The target is a LysM peptidoglycan-binding domain-containing protein from Acinetobacter.

Target sequence: TLSQAVHNRTAKSSPKAVVAGKNTEKYTVKAGESLNAIASRAGISVRELAEMNALKANANLQRGQNIVIPKTVVEYKVKRGDTLIGLASKYGLETTLLAELNNLTPSTQLRIGDIIKVPNL

Starting minibinder: SEAKAEKKLLREVARLMKKRNARIFLREALSHKPGSKEYKLQSRILASFAARKLIKDKKIRKEMYRLAELYFKEGDKKARKELKKILKKVKKQ

The predicted pose of the binder on its target:
């Protein structure tokens, strides 16, 4: 319980890079890849990718260099009023597919605080 | 191979949309082994998203959803041909 009490005091109260860090993954640069090409495939602007990595937008990348890119699927904490139908509509999915992504049925009632997987849009 | 045909179709779907969300869905689908449960699900998610964004006629949109299930989940190769027909019509608009 002492461990839990310590973790509660450090609960996320900051809207900073810590949240962005939770939604990123490592990417190993391939030979000849530009930051612009990687950003395009990752679905973000080159400016955003550069900022995430503390790089200039025109930075030259080396093969084997590790950078971070956004995750494709992220965790979402269910809020009051959320439903699978409503969330599926928000993310442009059929309800059955969002349910399937989460090993749920389309009729599952979500509870406040549940953690579900959603596309990182 | 059929895996190659599946990936080609997924890339074509994402290319037609030219949207951040499409590239994210494509990247997620292609990160899984072809034939896996995850690959099939993510392929269907990309197709469903594309149908919603590219097709305004609700009847045709539902048909694309059905065909995506038949092809990506059930492996029905005839459904791939019909999906290509729908995408070809979308390209011409």
């Amino acid at each position: 319980t002492l461990s839990q009490a310590v973790h509660n005091r450090t609960a996320k109260s900051s809207p900073k890079a810590v949240v962005a860090g939770k939604n990123t993954e490592k990417y190993t640069v391939k030979a000849g890849e530009s930051l612009n090409a990687i950003a395009s495939r990752a679905g973000i602007s080159v400016r955003e990718l550069a900022e995430m990595n503390a790089l200039k937008a025109n930075a030259n990348l080396q093969r084997g260099q590790n950078i971070v890119i956004p995750k494709t699927v992220v965790e979402y904490k269910v809020k009051r009023g959320d439903t699978l139908i409503g969330l599926a509509s928000k993310y442009g999915l059929e309800t059955t597919l969002l349910a399937e992504l989460n090993n749920l049925t389309p009729s599952t009632q979500l509870r406040i605080g549940d953690i579900i997987k959603v596309p990182n849009l | 191979s059929e895996a190659k045909a599946e990936k080609k179709l997924l890339r074509e779907v994402a290319r037609l949309m030219k949207k951040r969300n499409a590239r994210i869905f494509l990247r997620e689908a292609l990160s899984h082994k072809p034939g896996s449960k995850e690959y099939k699900l993510q392929s269907r998610i990309l197709a469903s998203f594309a149908a919603r964004k590219l097709i305004k006629d609700k009847k045709i949109r539902k048909e694309m959803y059905r065909l995506a299930e038949l092809y990506f989940k059930e492996g029905d190769k005839k459904a791939r041909k019909e999906l290509k027909k729908i995408l070809k019509k979308v390209k011409k608009q």

The structures and effects described here come from a structural model, so they are plausible predictions that no experiment has verified.

## Tyrosine at 52

In the starting design, our first template, the binder's R52 lies against the target's G92, hydrogen bonds to the L93 backbone and forms a salt bridge with E94. Should R52Y be a priority to make?

No, predicted binding falls. Tyrosine keeps only the G92 contact, and losing the charge pairing and hydrogen bond probably costs it here.

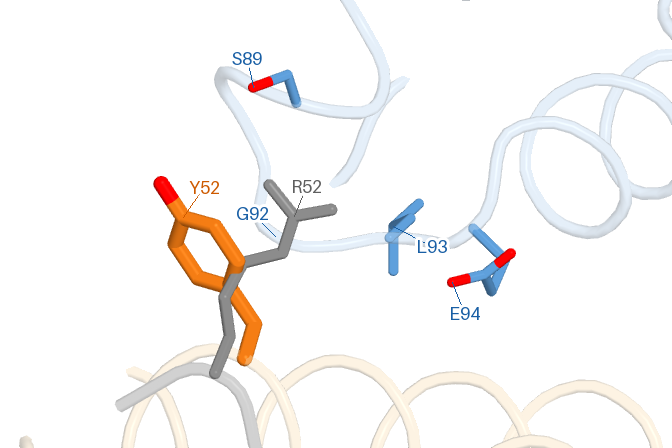
R52Y near the target's G92, L93 and E94, with the old side chain gray, the new one orange and target residues blue. These views use one predicted model apiece and draw its polar contacts as dashes; the description keeps to bonds found in a majority of the models.

## Phenylalanine at 48

The binder's S48 only grazes the target's G92, L93, E94 and L97. Is the S48F variant predicted to bind more strongly?

No, it appears far weaker. The ring reaches L93, E94 and L97, but the binder's R20 and N21 lose the target's G43 and L121. The added bulk may push the binder out of position.

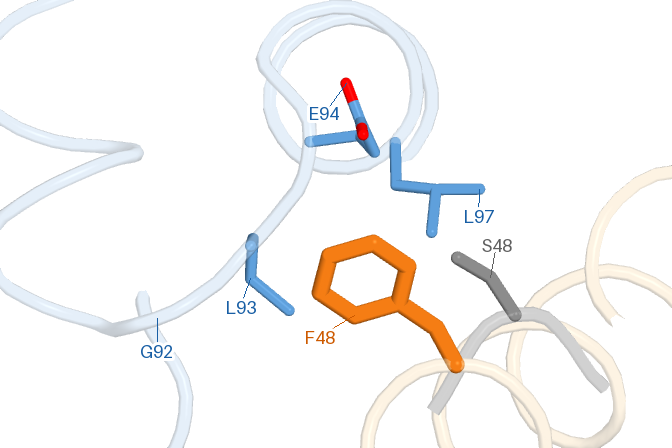
S48F with the target's G92, L93, E94 and L97.

## Phenylalanine at 39

Y39, in the binder's third helix, has no lasting contact with the target. What does Y39F do to the complex?

The model says it strengthens it, and this variant becomes the template. F39 stays clear of the target too, so contacts don't explain the gain.

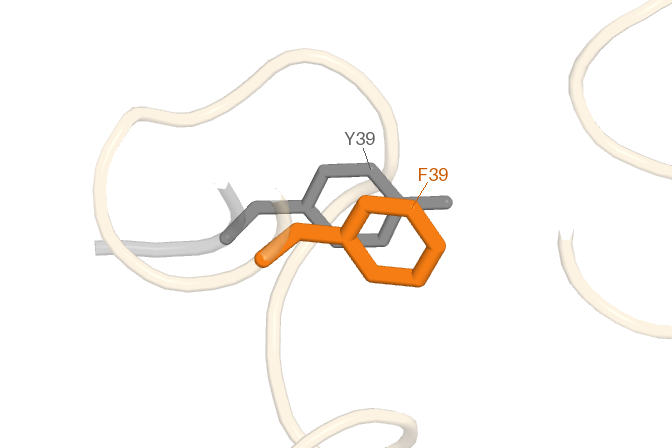
Y39F, with no target residue near enough to draw.

## Tyrosine at 44

The binder's R44 rests on the target's L97 and forms a salt bridge with E100. Which way, if any, would R44Y move binding?

Sharply downward, in the prediction. The model cannot place this variant with confidence. Arginine offers a greasy stem to leucine and a positive tip to glutamate, and an uncharged ring probably cannot do both jobs.

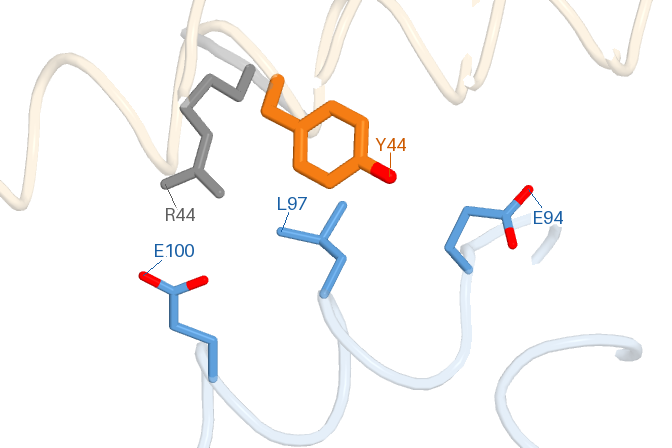
R44Y with the target's E94, L97 and E100.

## Aspartate at 28

E28, in the binder's second helix, hydrogen bonds to the target's T72 and touches both T72 and V73. What is the expected effect of E28D?

It is expected to diminish binding greatly. Aspartate holds T72 but misses V73, while the binder's R27 loses the target's E25 and I69. The charge is the same, so the shorter reach may be responsible.

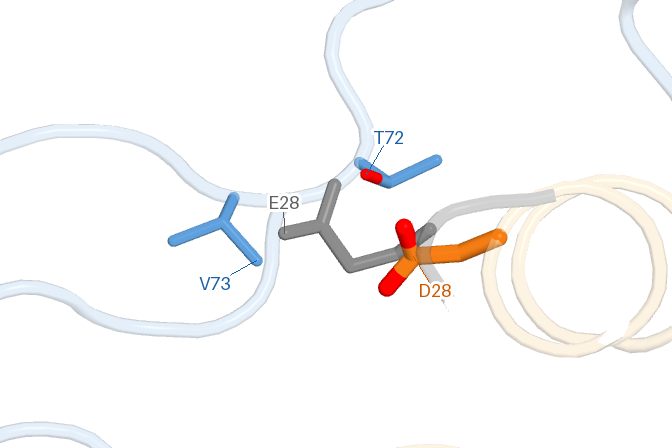
E28D beside the target's T72 and V73.

## Proline at 44

The template still has R44 spanning the target's L97 and E100. How does R44P alter recognition?

Predicted recognition worsens drastically, and no reliable binding arrangement emerges. Like tyrosine, proline has no charge to offer E100, and it may also distort the helix.

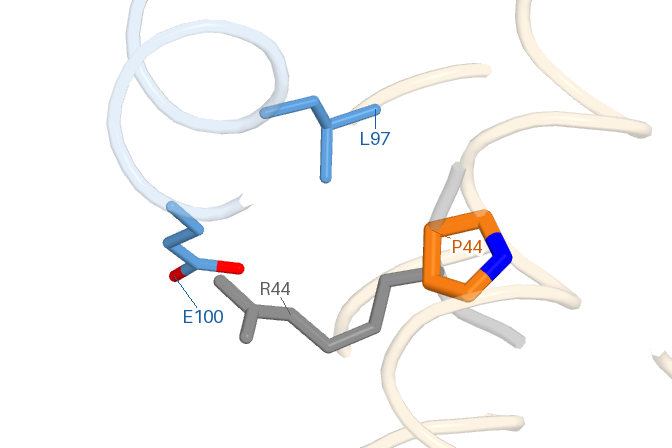
R44P with the target's L97 and E100.

## Phenylalanine at 45

One step along the binder's third helix, I45 leans on the target's L97. Does I45F deserve priority?

No, predicted binding drops steeply, and the model settles on no convincing complex. Both residues are hydrophobic, so the ring's size or shape is the likely problem.

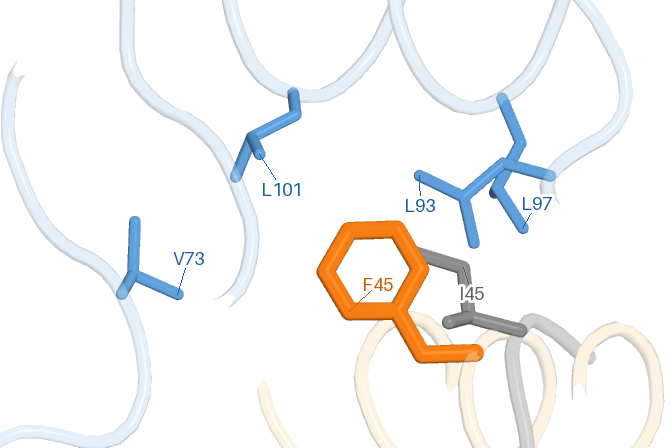
I45F with the target's V73, L93, L97 and L101.

## Leucine at 49

The binder's F49 lies over the target's G92. Is F49L predicted to bind more strongly?

No, it appears weaker. Leucine keeps G92 and adds L93, but other contacts shift, including the loss of the target's L121 by the binder's F25. Glycine leaves its backbone exposed, and a flat ring may cover that surface better than a branched chain.

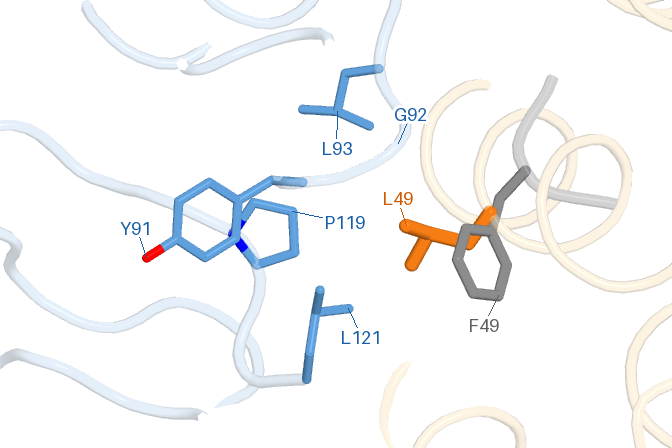
F49L with the target's Y91, G92, L93, P119 and L121.

## Valine at 45

I45V trims a carbon from the binder residue that meets the target's L97. What does that do to the strength of the complex?

It weakens it greatly in the model. Valine touches both L93 and L97, so local contacts don't explain the drop. With larger and smaller replacements both faring badly, this spot seems to need a close fit.

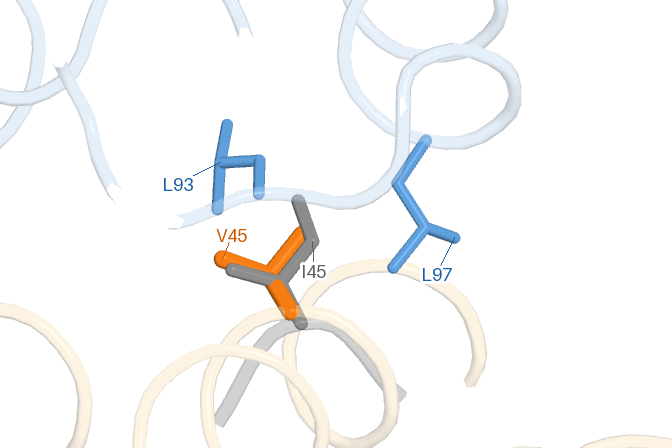
I45V against the target's L93 and L97.

## Tryptophan at 49

F49W puts a larger ring where the binder's phenylalanine covers the target's G92. Would binding move up, down or neither?

It is predicted to stay about where it is, so the template keeps F49. Tryptophan also touches only G92, suggesting that a ring suits this spot but extra area adds little.

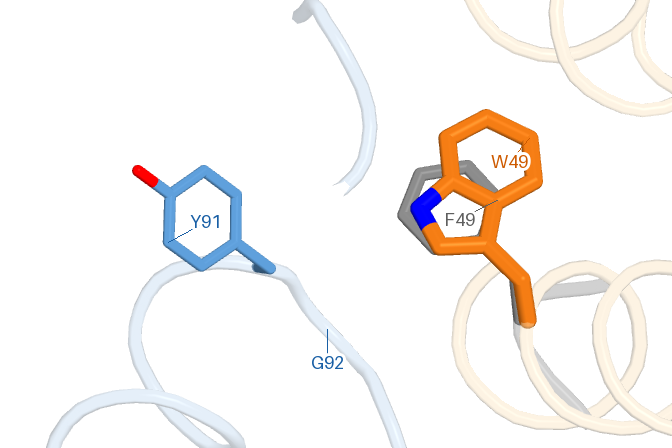
F49W near the target's Y91 and G92.

## Tyrosine at 49

F49Y adds a hydroxyl to that same binder ring over the target's G92. In short, what should we expect?

Binding is expected to improve, and the mutation joins Y39F in the template. Tyrosine keeps G92, and the binder's I24 gains the target's L121. No hydrogen bond appears for the hydroxyl, so the benefit may come from a subtle change in how the binder sits.

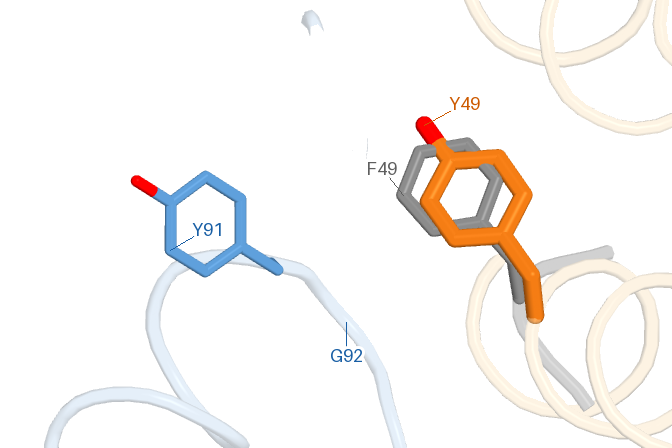
F49Y near the target's Y91 and G92.

## Aspartate at 28, with Y49 present

In the updated template, E28 still holds the target's T72 and V73. How does E28D alter recognition now?

Predicted recognition is again much worse. Aspartate keeps T72 and drops V73, and the binder's I24, F25 and Y49 lose the target's L121, L93 and G92, respectively. The repeat supports the idea that length matters here.

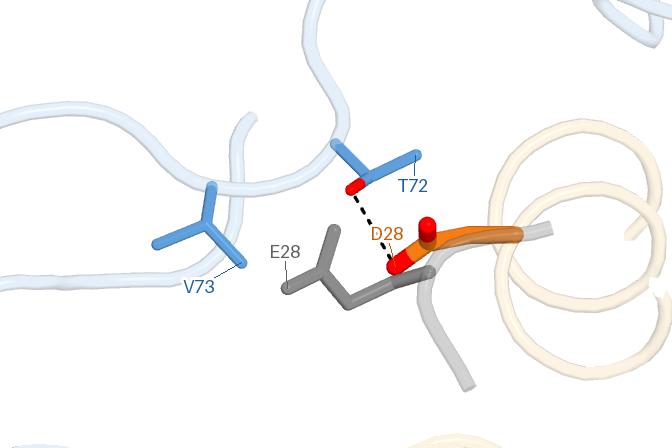
E28D with the target's T72 and V73.

## Leucine at 25

F25, in the binder's second helix, sits on a hydrophobic patch formed by the target's L93, P119 and L121. Should F25L go high on the list to make?

Yes, predicted binding rises, and the template takes this mutation too. Leucine gives up L93 but keeps P119 and L121, while the binder's Y49 now reaches L121. A smaller hydrophobic side chain may let its neighbors settle more snugly around the patch.

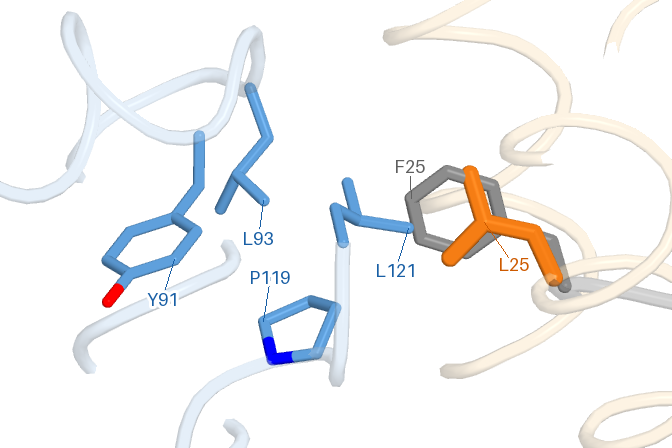
F25L with the target's Y91, L93, P119 and L121.

## Tyrosine at 27

The binder's R27 now touches the target's A42 and T72 and hydrogen bonds to the P70 backbone. Is R27Y predicted to bind more strongly?

No, it appears weaker. Tyrosine meets R41, I69 and T72 but loses A42 and the backbone bond. The salt bridge between the binder's R20 and the target's E48 also goes. The new packing apparently cannot make up for these losses.

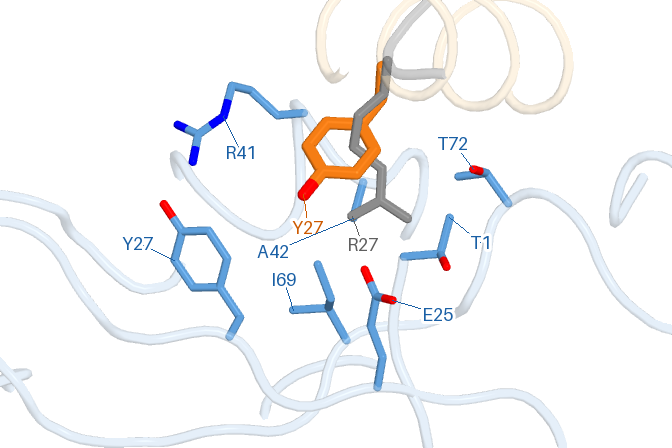
R27Y among the target's E25, R41, A42, I69 and T72.

## Lysine at 27

R27K keeps the positive charge on the binder residue that contacts the target's A42, P70 and T72. What does it do to the complex?

It is predicted to weaken it. Lysine retains only T72, and R20 again loses its salt bridge. Charge alone seems insufficient: arginine's longer reach and broad, hydrogen-bonding tip probably matter.

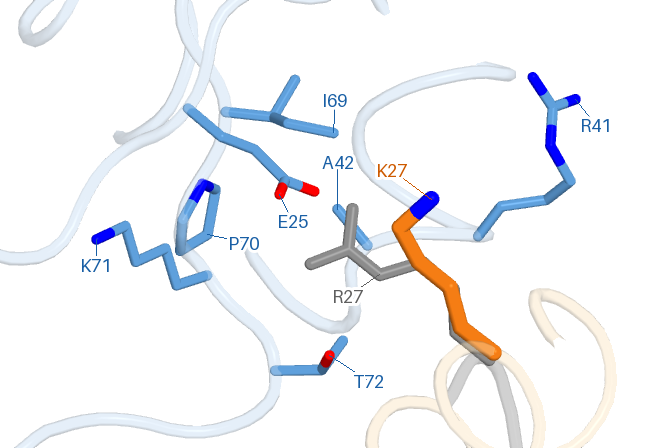
R27K with the target's A42, P70 and T72.

## Tyrosine at 52, with L25 present

In the current template, R52 touches the target's G92 and pairs with E94, but no longer bonds to the L93 backbone. In which direction, if any, would R52Y move binding?

Predicted binding stays roughly level, and the template keeps R52. Tyrosine holds only G92, and the binder's Y65 loses its hydrogen bond to E94. The mutation may cost less than before because arginine has less to give up here.

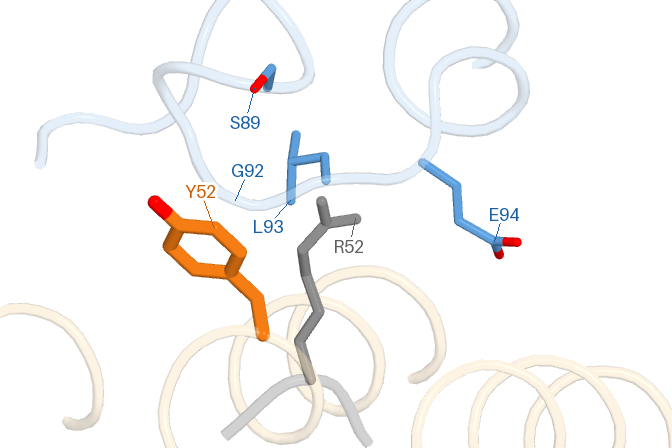
R52Y with the target's S89, G92, L93 and E94.

## Histidine at 28

E28H puts a ring in place of the binder glutamate that contacts the target's T72 and V73. What effect is expected?

A large loss of binding is expected. Histidine keeps the hydrogen bond and both contacts, although the binder's L25 loses P119 and R27 loses T72. Reaching V73 is evidently not enough. Taken with aspartate, this suggests that glutamate's combination of length, flexibility and charge matters.

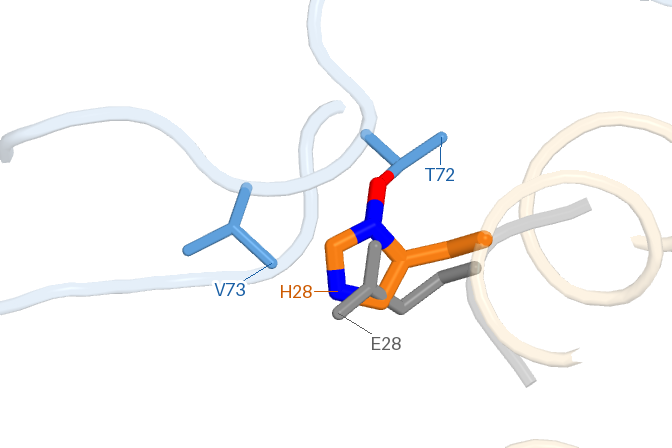
E28H beside the target's T72 and V73.

## What this target wants

The best design carries F25L, Y39F and F49Y. It is predicted to bind far better than the starting design, with a confidently modelled interface.

Final sequence: SEAKAEKKLLREVARLMKKRNARILLREALSHKPGSKEFKLQSRILASYAARKLIKDKKIRKEMYRLAELYFKEGDKKARKELKKILKKVKKQ

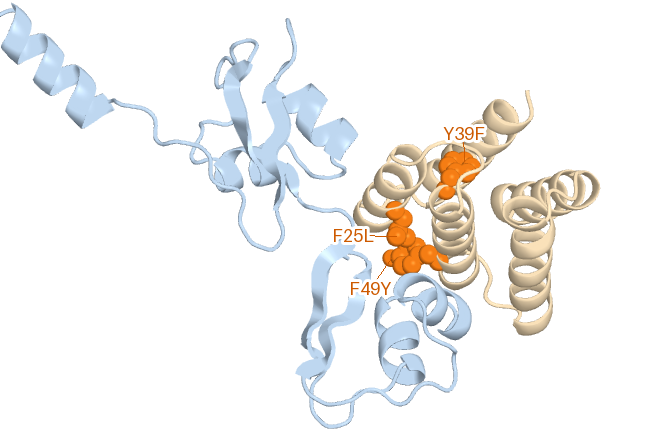
The final complex, with the target pale blue, the binder pale orange and the changed side chains as orange spheres.

On the binder's second helix, the predictions favor leucine over phenylalanine at 25, against the target's P119 and L121. They favor arginine at 27 for the P70 backbone and glutamate at 28 for T72 and V73. Even the conservative swaps to lysine and aspartate are best avoided.

On the third helix, they favor arginine at 44 for the target's L97 and E100, isoleucine at 45 against L97, and a small serine at 48, which ends up bonded to the E94 backbone. Position 49 prefers a ring over G92, with tyrosine the best tried. Arginine at 52 pairs with E94, though it seems less critical in the later template. Phenylalanine at 39 helps without touching the target.

The binder's R20, N21, R23, I24, L41 and Y65 also make contact but were not varied. The model warns most strongly against replacing E28, R44 or I45 and against bulk at 48, and an added contact alone is no sign of a better design.